Designing a minibinder against FlgC

The target is the flagellar basal-body rod protein FlgC from Planctomycetota: MFGSLDISTSALVANRTRLDAISANLANAEVPVDPRSTEIPFSEKVVFFAPGDPASGNPFGVHISEIRPRNDFRLQYDPKHPFADANGNVRYPNIDPVVQQANAMLATRSYDANLAAVEATKSMLDASLRIIA

The starting binder is: GKSPEEVLEKIQQVEGKNMVKLNEKRDKAIEEYREERRKIEEKAAKKKKGKGGDKKEVKKELKKAAKEFAKKLTKIYEEFAEEMQKENAKILAQ

All structures and binding outcomes here are model predictions, and none is an experimental finding.

What does changing glutamine 13 to alanine, in the binder's first helix, do? The variant comes out level in the prediction, so the starting design remains the current lead. Either side chain rests against the target's Phe60, which suggests that this contact does not need glutamine's length or amide.

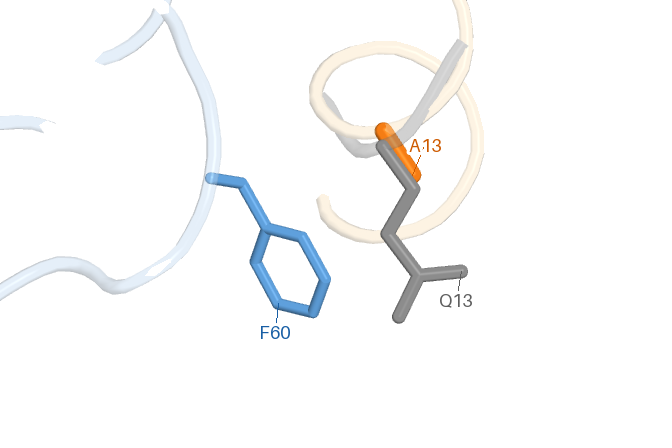
Glutamine 13 to alanine beside Phe60, with the old side chain in gray, the new one in orange and target residues in blue. Here and below, any dashes link polar atoms that lie close in one sampled model; only those that persist from model to model count as bonds in the text.

What about valine 20 to phenylalanine with tyrosine 77 to phenylalanine, one in each helix? This variant comes out ahead and becomes the current lead. Val20 reached only the target's Pro51, while the larger ring also covers Phe49 and Ala50, plausibly burying more nonpolar surface. Phe77 keeps the tyrosine's contacts with target Leu106 and Arg109. Either substitution could account for the gain.

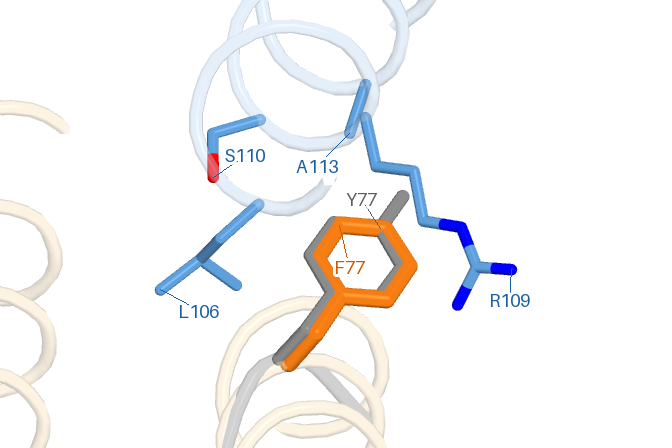
Tyrosine 77 to phenylalanine near target Leu106, Arg109, Ser110 and Ala113.

How does the binder fare with valine 7 to glutamate and arginine 26 to leucine? It falls far behind, with no reliable placement on the target. In the current lead, Val7 has no consistent target contact, while Arg26 lies against target Leu106, close to the similarly charged Arg18. Removing that possible repulsion brings no net benefit in this pairing.

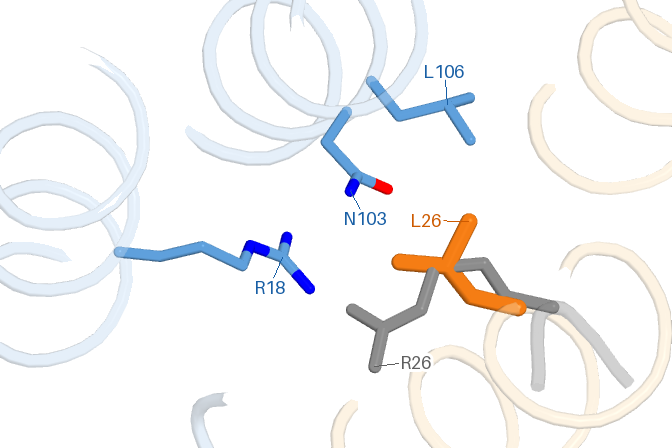
Arginine 26 to leucine near target Arg18, Asn103 and Leu106.

Does the second helix accept alanine 66 to leucine and phenylalanine 80 to tyrosine? The prediction puts this pair far behind and yields no trustworthy complex. Ala66 only grazed the target's Val98, and Phe80 sat against its Ser110. Added bulk or a buried hydroxyl could be responsible.

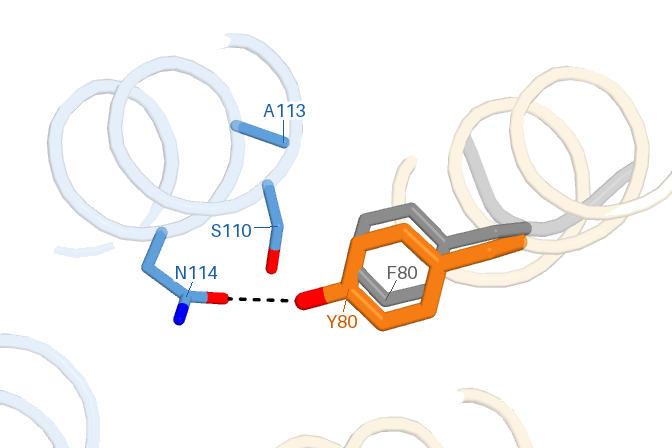
Phenylalanine 80 to tyrosine near target Ser110, Ala113 and Asn114.

What happens with valine 7 to lysine, glutamate 9 to isoleucine, arginine 26 to leucine and tyrosine 33 to leucine? The variant comes out far behind, its position on FlgC uncertain. It alters residues that met target Phe60 (Glu9), Leu106 (Arg26), and Val98 and Val99 (Tyr33). Leu26 again accompanies a large drop, though position 7 also changed both times.

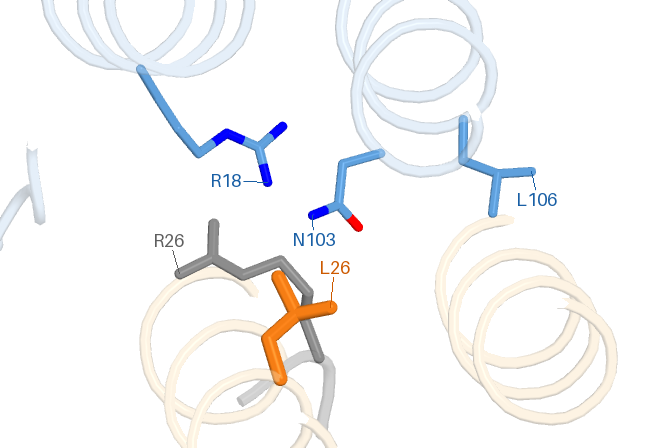
Arginine 26 to leucine in this variant, with target Arg18, Asn103 and Leu106.

Is there room for glycine 16 to threonine in the first helix? This one comes out behind. The glycine just brushed target Gly61 and Val62, whereas threonine touches Pro51 and Gly61 and hydrogen-bonds to the Gly61 backbone. However, the binder's Glu15 loses its hydrogen bond to target Thr9, so the larger residue may disturb a close fit.

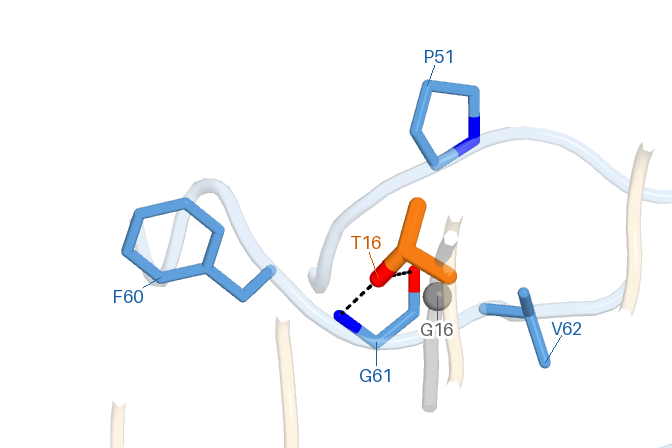
Glycine 16 to threonine near target Pro51, Phe60, Gly61 and Val62.

What follows from glutamine 13 to serine, arginine 26 to serine, isoleucine 30 to tryptophan and leucine 73 to tryptophan? The combination lands far behind, without a dependable binding arrangement. Ile30 and Leu73 sat against the target's Val99 and Ala102, respectively, where tryptophans may be too bulky. The serines also replace side chains that met target Phe60 and Leu106, so the cause is unresolved.

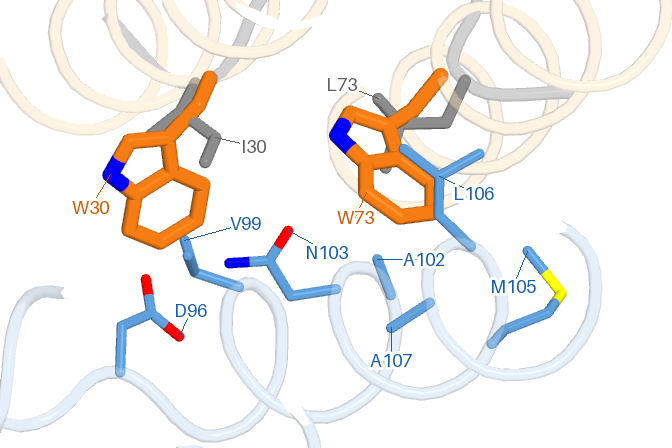
Leucine 73 to tryptophan and isoleucine 30 to tryptophan, laid onto the earlier design's pose near target Val99, Ala102, Asn103 and Leu106.

How about phenylalanine 20 to serine? The variant comes out behind in the prediction. The ring covered target Phe49, Ala50 and Pro51, while serine keeps no lasting contact. A small polar side chain appears poorly suited to this nonpolar strand surface.

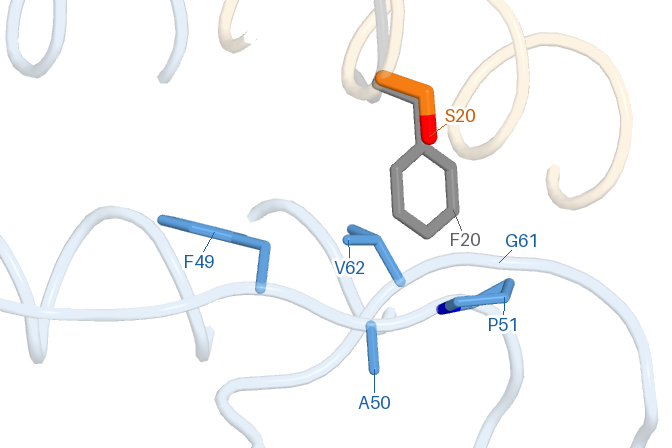
Phenylalanine 20 to serine near target Phe49, Ala50, Pro51 and Val62.

Does isoleucine 11 to glutamine, in the first helix, make a difference? It finishes about even, and the current lead stays. Isoleucine scarcely reached the target's Thr121, to which glutamine hydrogen-bonds. Meanwhile, the binder's Gln12 and Glu15 lose hydrogen bonds to target Asn58 and Thr9, perhaps cancelling the benefit.

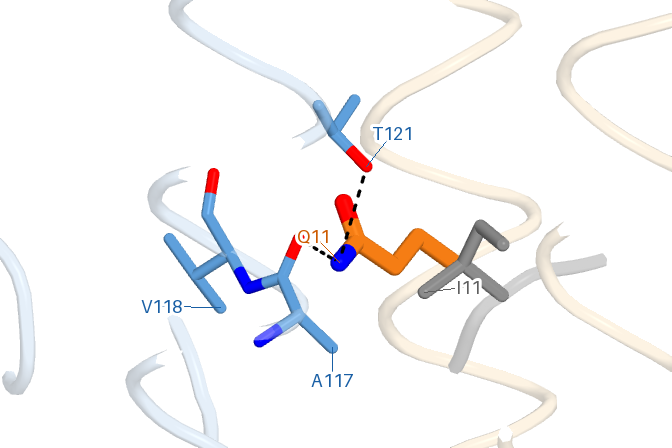
Isoleucine 11 to glutamine near target Ala117, Val118 and Thr121.

Where do glutamine 12 to methionine and asparagine 23 to glycine leave the design? They leave it far behind, with no convincing placement. Gln12 hydrogen-bonded to target Asn58, and Asn23 to target Arg18 while touching Phe49. Neither replacement side chain can readily supply those bonds, and glycine may also loosen the first helix.

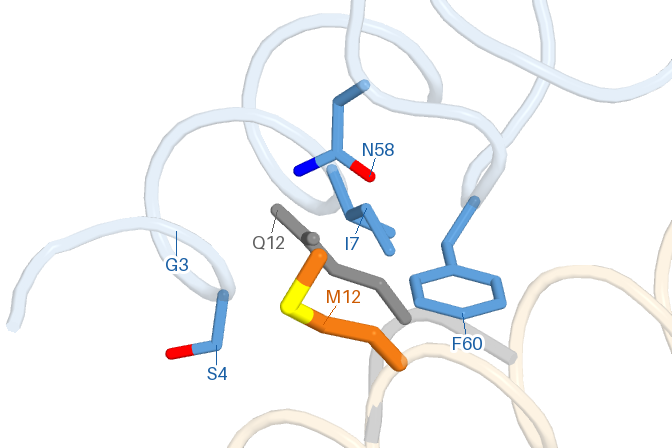
Glutamine 12 to methionine near target Ser4, Ile7, Asn58 and Phe60.

What is the effect of arginine 37 to tyrosine, farther along that helix? The variant comes out far behind, and the predicted complex becomes unreliable. Arg37 formed a salt bridge with the target's Asp96. Neutral tyrosine cannot reproduce that pairing, which likely helps anchor the binder.

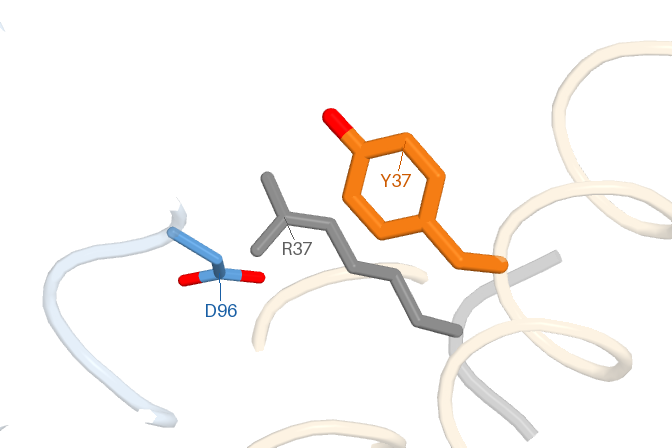
Arginine 37 to tyrosine beside target Asp96.

And asparagine 23 to glutamate? It comes out ahead and is carried forward. The hydrogen bond to target Arg18 becomes a salt bridge, and the Phe49 contact remains. Pairing with that positive charge seems to outweigh the loss of hydrogen bonds from the binder's Gln12 and Glu15.

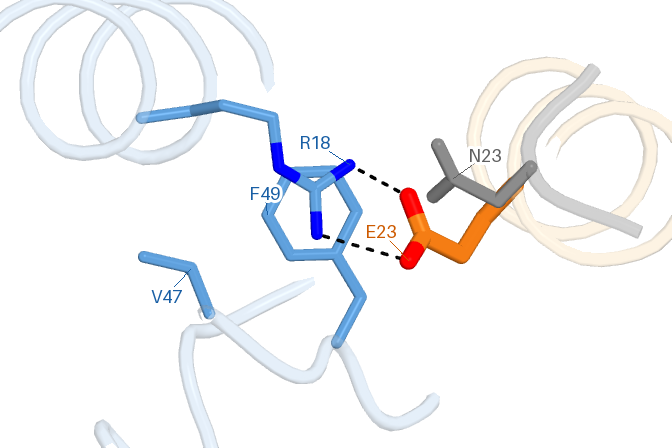
Asparagine 23 to glutamate near target Arg18, Val47 and Phe49.

What does arginine 26 to alanine do by itself? The prediction places it far behind. In the current lead, Arg26 hydrogen-bonds to target Asn103 and lies against Leu106. Alanine keeps only the Leu106 contact, and the binder's Ala66 and Phe69 lose touch with target Val98 and Val99. Arginine's reach and hydrogen bonding apparently outweigh any repulsion from target Arg18, consistent with the earlier leucine and serine variants.

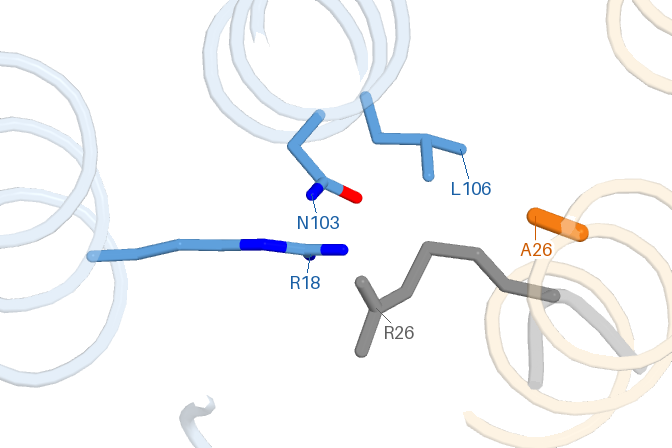
Arginine 26 to alanine near target Arg18, Asn103 and Leu106.

What if the binder reverts from phenylalanine 77 to tyrosine? The reversal comes out behind. Both rings meet target Leu106 and Arg109, and tyrosine adds a hydrogen bond to the Arg109 backbone, but the binder's Leu22 loses contact with Leu106. The contacts do not clearly explain the drop, although this comparison isolates a preference for phenylalanine.

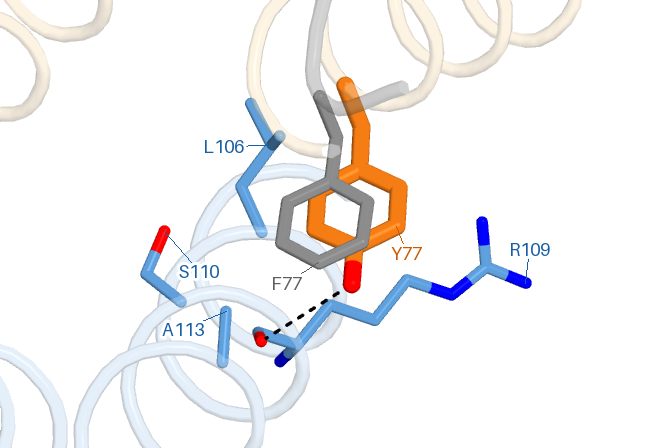
Phenylalanine 77 to tyrosine near target Leu106, Arg109, Ser110 and Ala113.

How does threonine 74 to aspartate, in the second helix, compare? This variant moves ahead and becomes the current lead. Threonine only skimmed target Met105 and Arg109, whereas aspartate forms a salt bridge with Arg109, a likely source of the gain. The binder's Gln12 and Glu15 also recover their hydrogen bonds to target Asn58 and Thr9.

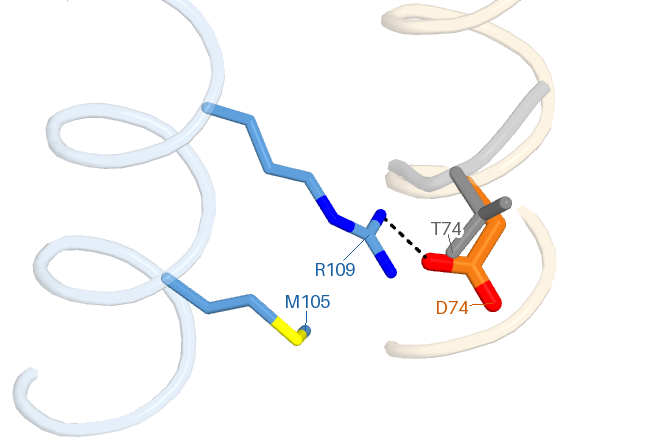
Threonine 74 to aspartate near target Met105 and Arg109.

What comes of glutamine 12 to tyrosine, isoleucine 30 to leucine, arginine 38 to glutamate and leucine 73 to alanine? The variant comes out far ahead, and all these substitutions are kept. The binder shifts on the target. Tyr12 trades the Asn58 hydrogen bond for contact with target Ser4. Leu30 extends beyond target Val99 to Ala102, Asn103 and Leu106, while Ala73 leaves Ala102 and only grazes Leu106 and Arg109. Position 38, previously without a steady partner, now puts a negative charge near target Asp72, hardly an obvious benefit. The smaller Ala73 may let Leu30 settle against the target helix, but no substitution can be credited individually.

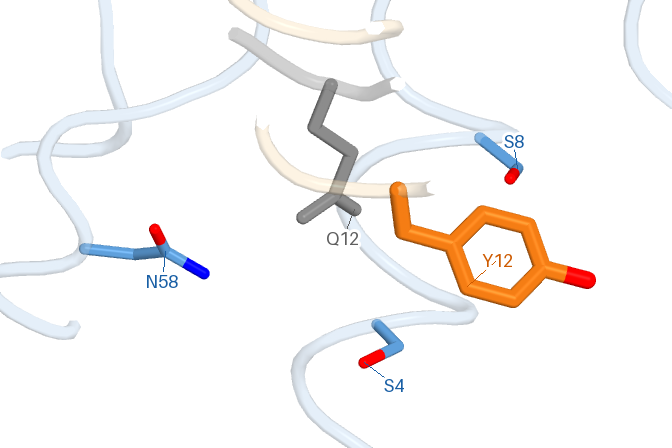
Glutamine 12 to tyrosine near target Ser4, Ser8 and Asn58.

What about phenylalanine 69 to serine with phenylalanine 77 to leucine? Together they come out far behind, with no credible complex predicted. Phe69 covered target Ala102, Met105 and Leu106, and Phe77 spanned Leu106, Arg109, Ser110 and Ala113. Smaller side chains probably leave this helical face poorly covered, though their separate costs are unknown.

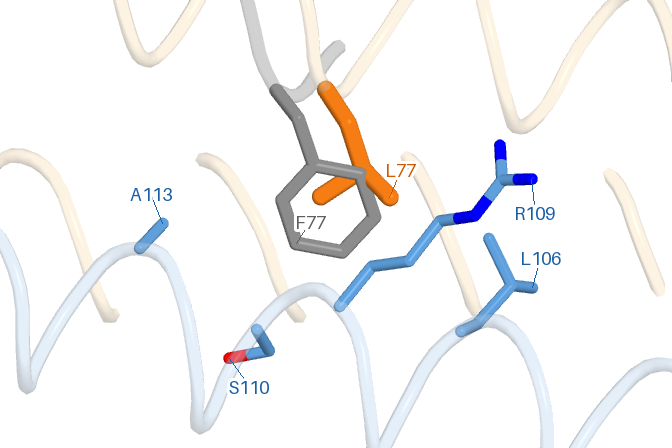
Phenylalanine 77 to leucine near target Leu106, Arg109, Ser110 and Ala113.

Does alanine 89 to leucine, late in the second helix, matter? It comes out far behind in the prediction. Neither side chain consistently touches FlgC, yet the binder moves: its Glu15 loses a hydrogen bond to target Ser8, and its Met19 leaves Ile7 and Ser8 for Ser110. The effect seems indirect, perhaps through altered packing between the binder's helices.

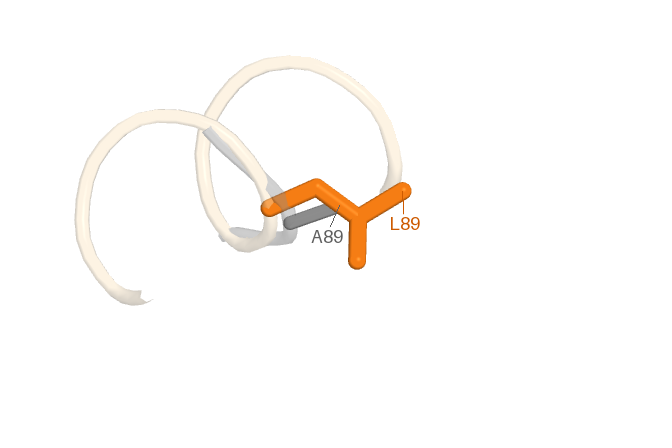
Alanine 89 to leucine, with the old binder laid onto the new pose and no target residue close enough to be drawn.

The best design overall carries Tyr12, Phe20, Glu23, Leu30, Glu38, Ala73, Asp74 and Phe77. It comes out far ahead of the start, with a confidently predicted interface.

Its sequence is: GKSPEEVLEKIYQVEGKNMFKLEEKRDKALEEYREEREKIEEKAAKKKKGKGGDKKEVKKELKKAAKEFAKKADKIFEEFAEEMQKENAKILAQ

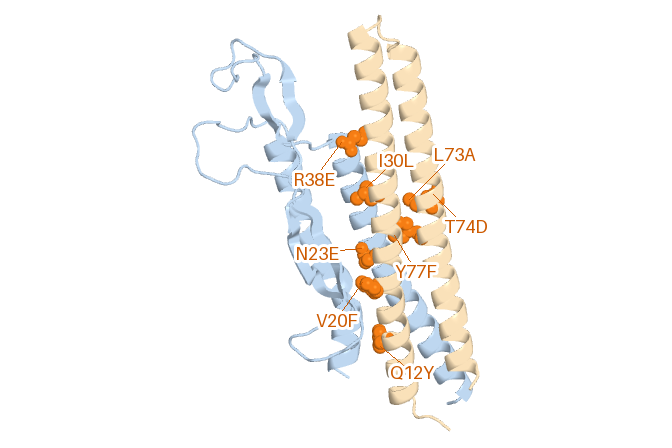
The final complex, with the target in pale blue, the binder in pale orange and side chains that differ from the start as orange spheres.

Against FlgC, the predictions favor nonpolar coverage supported by complementary charges. The binder's Phe20 suits the target surface around Phe49 and Pro51, while Leu30, Phe69 and Phe77 cover the target helix from Val99 to Ala113. Acidic side chains at binder positions 23 and 74 pair with target Arg18 and Arg109. Arginine is favored at 37, opposite target Asp96, and at 26, where it hydrogen-bonds to target Asn103.

The predictions argue against replacing those arginines, putting serine at 20, restoring the hydroxyl at 77, or enlarging Gly16 or Ala89. Positions 11 and 13 tolerate the single substitutions tried. An extra hydrogen bond is not enough in itself: those made by Gln11, Thr16 and Tyr77 bring no predicted gain.